The starting design is a 70-residue helical minibinder against an archaeal kanamycin nucleotidyltransferase C-terminal domain-containing protein. All structures and binding outcomes here are computed, not measured.

Target: MAEKLEKAVAENDRADFTEELRWAAETVTESLAAVRNAHLKRDQRDLRTRAFYMAWDTARVVFLYNRRYVLTTSWFWKQLFECRDQPRGFRKLVDVVAGFEKSTDSELLDAAEELWRETILMVERRGISLESKDISV

Starting design: MRVLEIIEFFARSRNSPFLEEILRFMLEFNSPAKKVFEILFEALREYRETGSTKSFEEVREVAERLRRRR

Backbone model:
Amino acid sequence: MAEKLEKAVAENDRADFTEELRWAAETVTESLAAVRNAHLKRDQRDLRTRAFYMAWDTARVVFLYNRRYVLTTSWFWKQLFECRDQPRGFRKLVDVVAGFEKSTDSELLDAAEELWRETILMVERRGISLESKDISV
Amino acid sequence: MRVLEIIEFFARSRNSPFLEEILRFMLEFNSPAKKVFEILFEALREYRETGSTKSFEEVREVAERLRRRR
């Protein structure tokens, strides 16, 4: 077993996670669409639920980008904010989008849009092409 | 937090009644390390079915070797 485990670790350390990162980033785009739809419908419970899921999906992007692994849910946010590479303004945006800070529905949507934009910019800085978004400013 | 930290956590957690559930959660969020998790699940299954700690001791030894390389 020890030899098998060492081999698996070595393979993981050398692996290219580009596809996993691309898929995770596309999932954030889909989650933003759900947030937008909930806001348009004026469904506050759905809006807050979808925004939390979006923050969670964004966390997956950041963990993959940093090649960091989640150990337990108790440490999730601590581990996340300790990552070396993060979208610009990440902590403040996540606090709003995930519901850790009070916000109006409009403030929440604005934070979600900015969180998405900064996350996509970070992923693209690594040279990863994403299928459908316009992030030019 | 690299794969080594997952392996070290496993080695320290032999007596946790919730270890399998924790590993399944970790796998969901750490899917690129799937092969590592499969091996850890095998070690846990052996311990639960036989009471043998041999697989856990092997995992601990691997973790110690990998830590020394750093």
């Amino acid at each position: 077993m020890a030899e098998k485990l060492e081999k698996a670790v070595a393979e993981n350390d050398r692996a290219d996670f580009t596809e996993e990162l691309r898929w995770a980033a596309e999932t954030v785009t889909e989650s933003l669409a759900a947030v937008r739809n909930a806001h348009l419908k004026r469904d506050q419970r759905d809006l807050r639920t979808r925004a939390f899921y979006m923050a969670w999906d964004t966390a997956r992007v950041v963990f993959l980008y940093n090649r960091r692994y989640v150990l337990t849910t108790s440490w999730f946010w601590k581990q996340l904010f300790e990552c070396r590479d993060q979208p610009r303004g990440f902590r403040k945006l996540v606090d709003v989008v995930a519901g850790f800070e009070k916000s109006t529905d409009s403030e929440l949507l604005d934070a979600a849009e900015e969180l998405w934009r900064e996350t996509i910019l970070m992923v693209e800085r690594r040279g990863i092409s994403l299928e459908s978004k316009d992030i030019s400013v | 937090m690299r794969v080594l930290e997952i392996i070290e956590f496993f080695a320290r957690s032999r007596n946790s009644p919730f270890l399998e559930e924790i590993l399944r959660f970790m796998l969901e969020f750490n899917s690129p390390a799937k092969k590592v998790f499969e091996i850890l699940f095998e070690a846990l299954r052996e311990y639960r079915e036989t009471g043998s700690t041999k697989s856990f001791e092997e995992v601990r030894e691997v973790a110690e070797r990998l830590r020394r390389r750093r």

Binder helices 3 and 4 lie along the target's N-terminal helix. Helix 2 and the following loop meet the target's W56, R60 and the stretch from Y69 to F76, while helix 1 reaches target L5 and Y69. Each substitution is made on the best design so far, called the working design.

## F29M and I39V

F29M and I39V leave predicted binding level with the starting design and are not kept. In binder helix 2, M29 retains phenylalanine's contacts with target W56, V70 and F76, suggesting that a flexible hydrophobe can serve here. In helix 3, V39 gives up target M1 but holds K4 and L5.

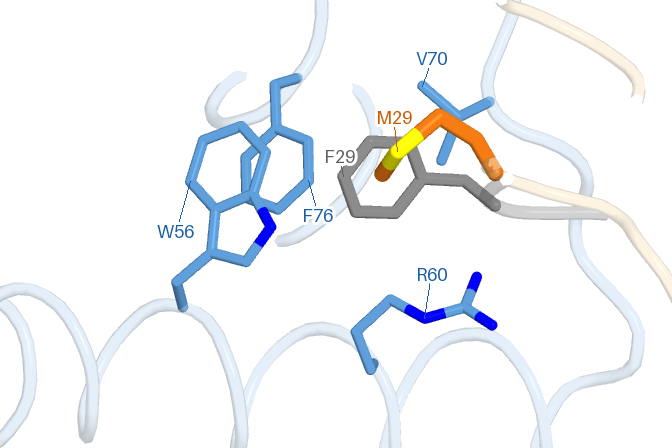
F29M beside target W56, R60, V70 and F76, with the old side chain gray, the new one orange and target residues blue. Only one of the repeated predictions is pictured each time, with dashes for its possible hydrogen bonds; the description keeps to bonds found in a majority of the models.

## I22H

The I22H variant is predicted to bind more strongly and becomes the working design. This helix 2 position only grazes the target, at L71 before and T72 after, so its own contacts do not explain the gain. Elsewhere, binder E5 gains a salt bridge with target R68, and binder F29 reaches target F63.

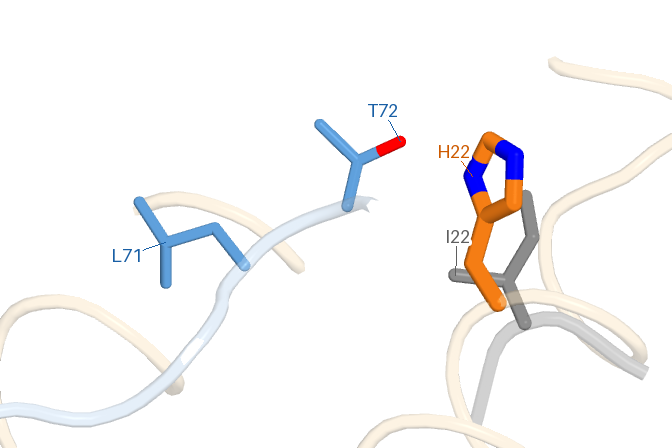
I22H near target L71 and T72.

## E42L

The E42L variant is likely to bind about as well as the working design and is set aside. Leucine in helix 3 loses the salt bridge to target K4 and finds no lasting partner, so that charge pair seems dispensable.

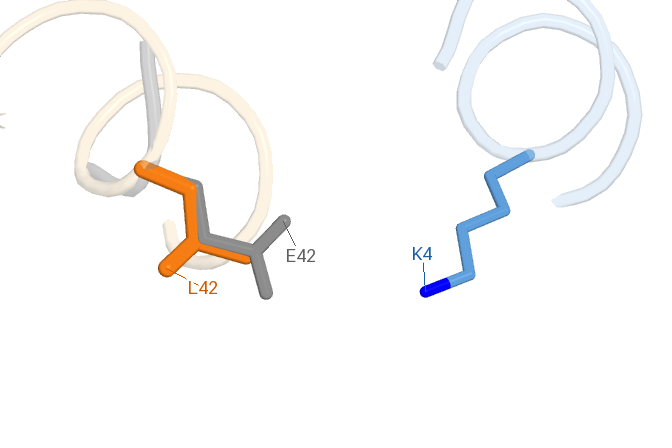
E42L near target K4.

## I39Q

With I39Q, the binder matches the working design in predicted binding, and isoleucine stays. Glutamine loses target M1 but still lies against K4 and L5, perhaps through its methylene groups.

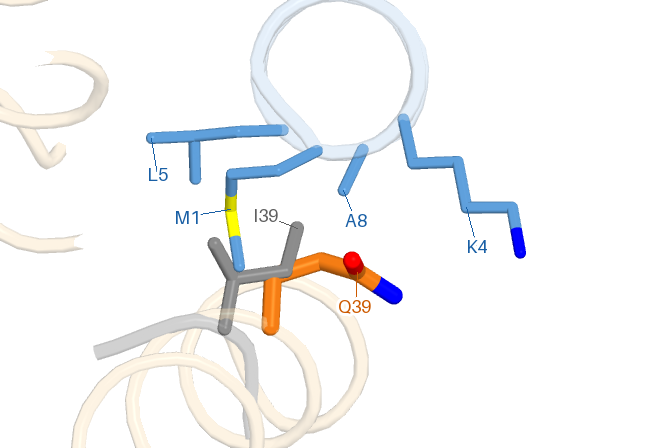
I39Q with target M1, K4, L5 and A8.

## E5Q and F29I

E5Q and F29I leave computed binding flat and are dropped. Neutral Q5 in helix 1 loses the salt bridge to target R68. I29 keeps target V70 and F76 but lets go of W56, R60 and F63, so a smaller hydrophobe appears sufficient.

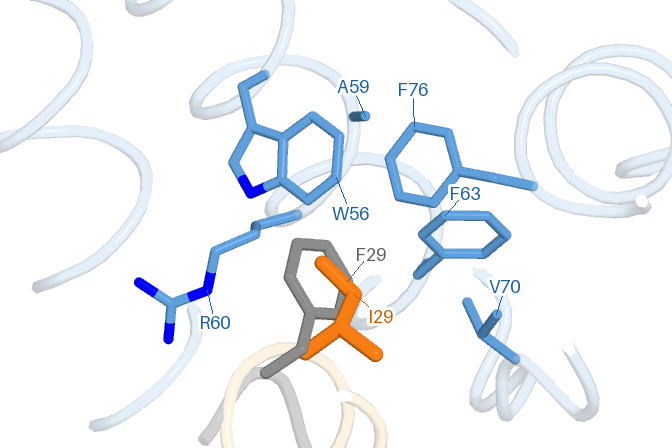
F29I among target W56, R60, F63, V70 and F76.

## E5D

The E5D variant is modelled to bind as strongly as the working design and is not adopted. The shorter acid no longer pairs with target R68 and just brushes L71, again suggesting that this bridge contributes little.

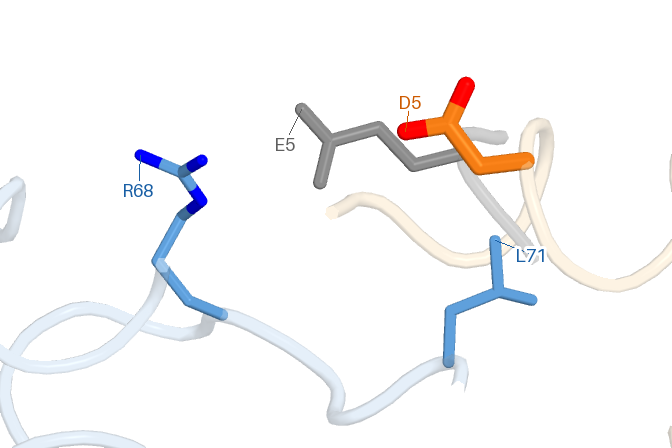
E5D near target R68 and L71.

## N30A and A33L

The variant with N30A and A33L is expected to bind about equally well, and neither is retained. In the binder loop, A30 loses asparagine's hydrogen bond to the target V70 backbone, while the larger L33 adds target N12 to its Y69 contact. Binder E28 also gains polar contacts with target W56 and R60, so losses and gains may cancel.

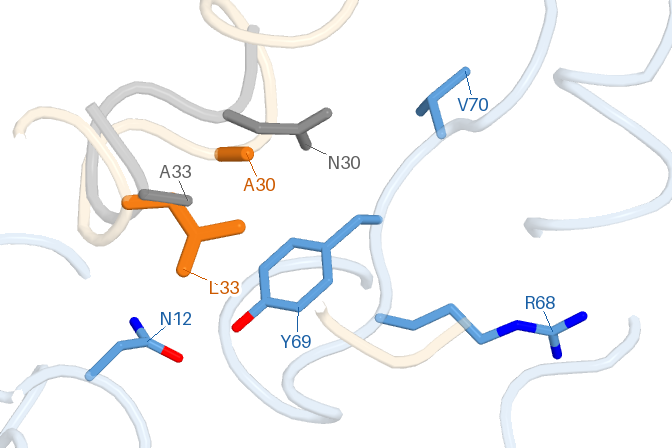
N30A and A33L with target N12, R68, Y69 and V70.

## R65F and L66Y

With R65F and L66Y in helix 4, predicted binding matches the working design, which stands. F65 gives up the salt bridge to target E6, while Y66 touches E6 as well as leucine's partner, V9. Aromatic bulk here brings no evident benefit.

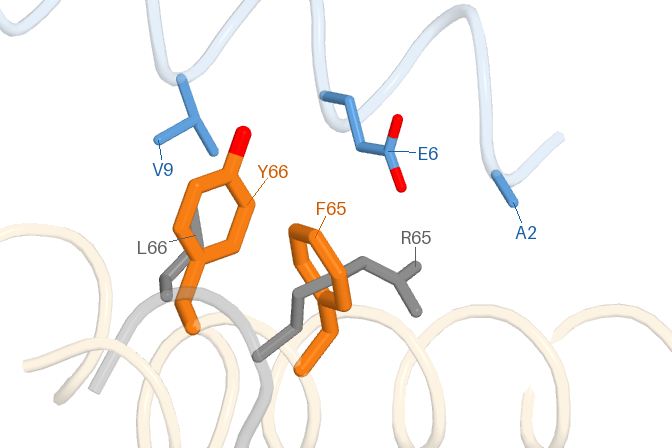
R65F and L66Y beside target A2, E6 and V9.

## F29D and A33Y

F29D and A33Y lower predicted binding sharply and are rejected. The complex cannot be modelled reliably, so the new contacts are unknown. Aspartate would put a charge against the largely hydrophobic target patch that F29 covers, and tyrosine might crowd target Y69 where alanine fits. Either could be responsible.

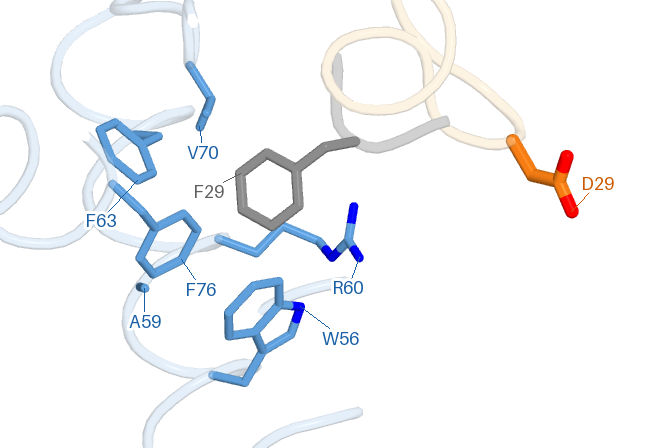
F29D laid onto the earlier design's pose, with target W56, R60, F63, V70 and F76.

## I6M and I39V

The variant with I6M and I39V is predicted to bind more strongly and becomes the working design. In helix 1, position 6 shifts from target Y69 to L71, a suitable nonpolar partner for methionine, and nearby binder F9 gains target T72. V39 again releases target M1. I39V was neutral alongside F29M, which hints at I6M, but neither is tested alone.

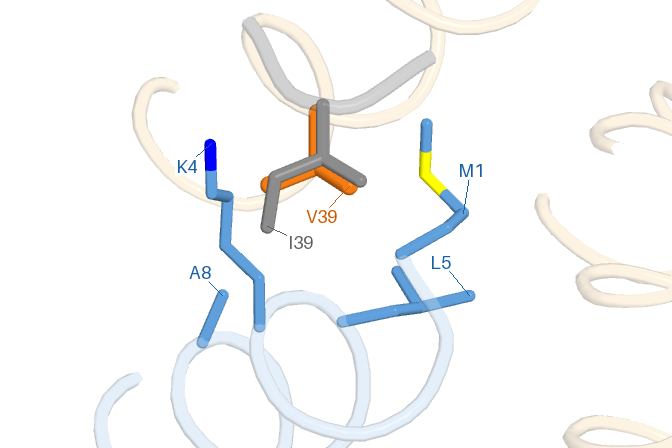
I39V with target M1, K4, L5 and A8.

## E21S

The E21S variant is likely to bind about as well as the working design and is not kept. Neither glutamate nor serine at this helix 2 position has a persistent target contact, which fits the result.

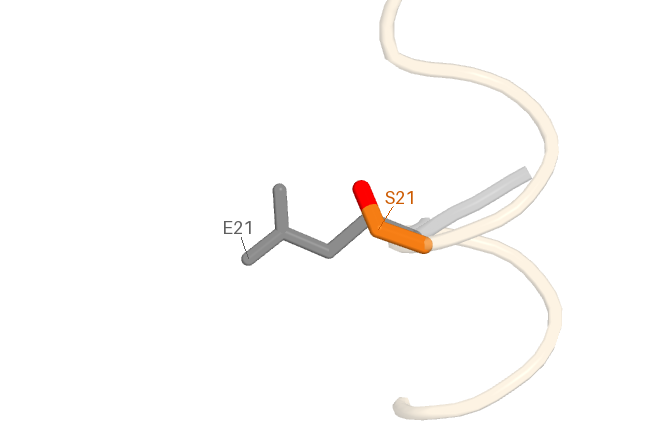
E21S, with no target residue close enough to draw.

## R2G and S55A

With R2G and S55A, the binder equals the working design in predicted binding, and both are set aside. Glycine in helix 1 surrenders most of arginine's contact with target R67, R68 and Y69, apparently at little cost. In helix 4, A55 touches target M1 as serine does.

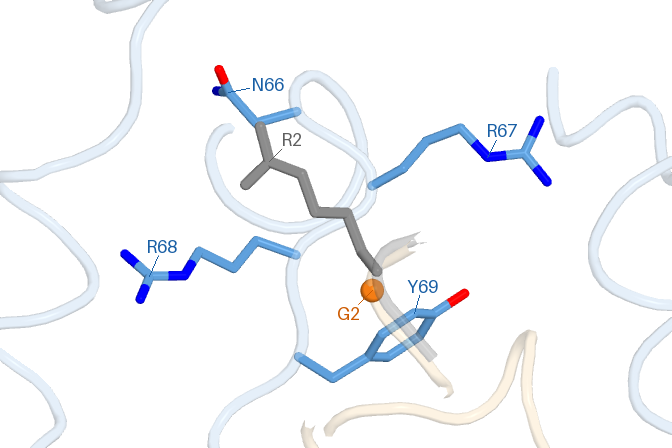
R2G near target R67, R68 and Y69.

## A43W

A43W brings a large drop in predicted binding and is rejected. Both side chains meet target M1 from helix 3, but binder F9 and F25 lose target T72 and W56, respectively. Tryptophan may be too bulky here, shifting the binder or disturbing its fold.

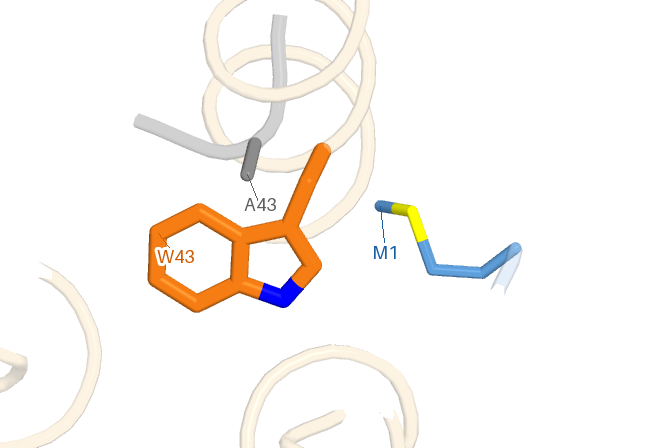
A43W beside target M1.

## V3I

The V3I variant is computed to bind as strongly as the working design, so valine stays. Isoleucine in helix 1 keeps target Y69 and reaches V9, but the extra carbon seems to add little.

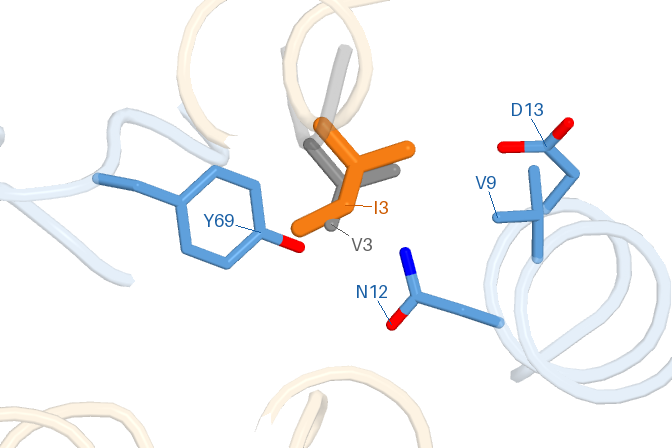
V3I with target V9, N12, D13 and Y69.

## S55A

The S55A variant is expected to bind about as well as the working design and is not adopted. Contact with target M1 becomes marginal, suggesting that little depends on the serine hydroxyl.

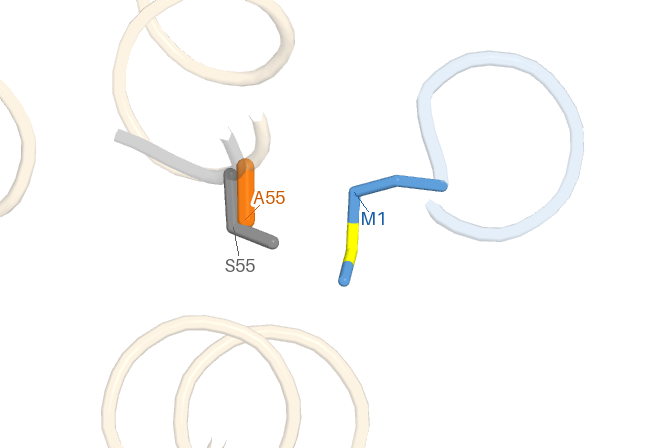
S55A near target M1.

## R2G and S31P

With R2G and S31P, the binder far outperforms the working design in predicted binding, and both are carried forward. G2 again only skims the target. In the loop, S31 has no stable contact, whereas P31 nestles among target F17, L64, R67, R68 and Y69. The backbones of binder P31 and P32 both gain hydrogen bonds to target Y69.

Since R2G was neutral alongside S55A, proline is the likelier cause, though it is not tested alone. Its ring may fill a hydrophobic hollow while stiffening the loop.

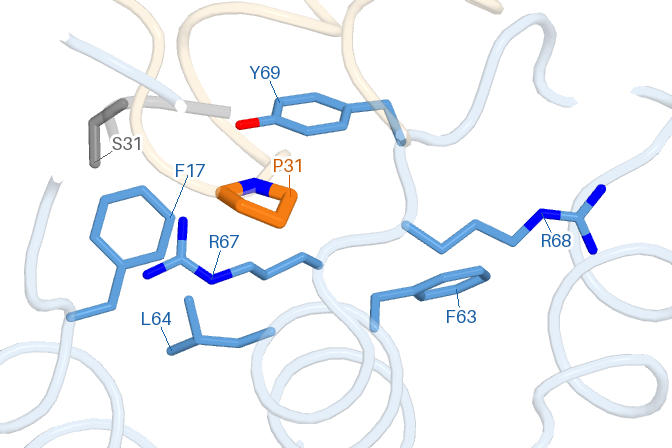
S31P, with the old binder laid onto the new pose, among target F17, L64, R67, R68 and Y69.

## K35I

K35I sends predicted binding steeply down and is rejected. Isoleucine in helix 3 touches target A8 and E11 but cannot replace lysine's salt bridge to E11. Leaving that acid unpaired beside a nonpolar group plausibly explains the loss.

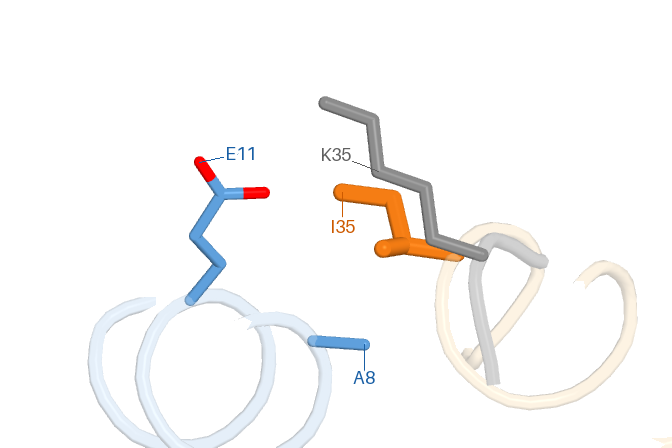
K35I beside target A8 and E11.

## P32H and E58L

The variant with P32H and E58L is predicted to bind far less strongly and is rejected. H32 loses proline's contact with target E20 and its backbone hydrogen bond to Y69, while neighboring binder P31 loses target F17. In helix 4, L58 touches target M1 but forfeits the hydrogen bond to the target A2 backbone. A disturbed loop, that lost bond or both could be the cause.

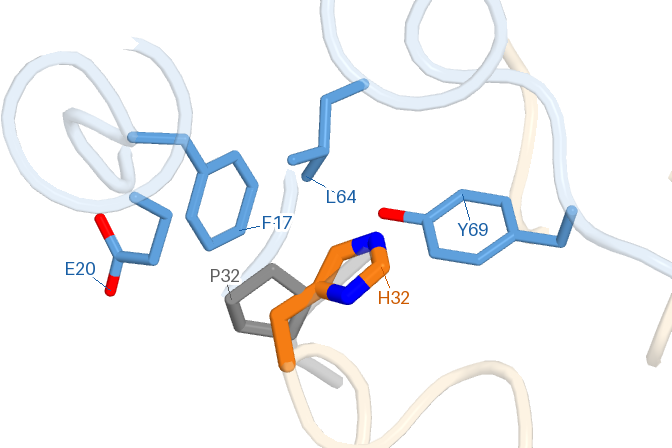
P32H with target F17, E20, L64 and Y69.

## The resulting design

The best design carries R2G, I6M, I22H, S31P and I39V. It has a confidently modelled interface and is predicted to bind far better than the starting design.

Final design: MGVLEMIEFFARSRNSPFLEEHLRFMLEFNPPAKKVFEVLFEALREYRETGSTKSFEEVREVAERLRRRR

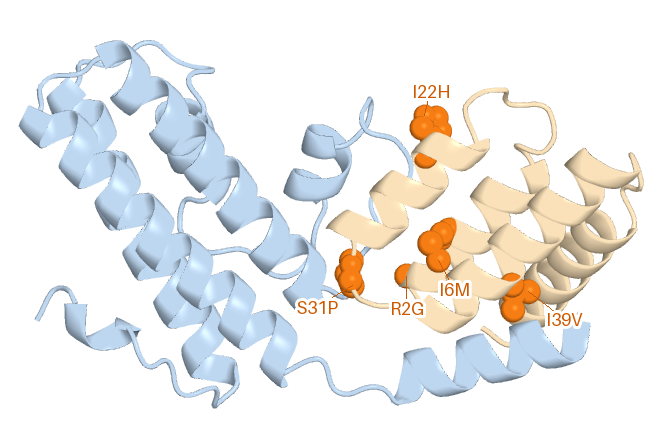
The whole final complex, with the target pale blue, the binder pale orange and side chains that differ from the start as orange spheres.

## What the target wants

The predictions favor a binder loop with prolines at 31 and 32, set against target F17 and Y69 and making backbone hydrogen bonds to target N12 and Y69. Beside it, they favor a hydrophobe at binder position 29 over target V70 and F76, whether phenylalanine, methionine or isoleucine. Binder F9, F25 and M26 extend the nonpolar surface. H22 and the M6 and V39 pair are worth keeping, though their roles are less clear.

Along the target's first helix, the predictions favor lysine at binder position 35 opposite target E11 and a small residue at 43. Binder V36, V59 and V62 supply nonpolar contact, though none is varied. Salt bridges from binder positions 5, 42 and 65 appear optional. The substitutions to avoid are A43W, K35I, F29D with A33Y, and P32H with E58L.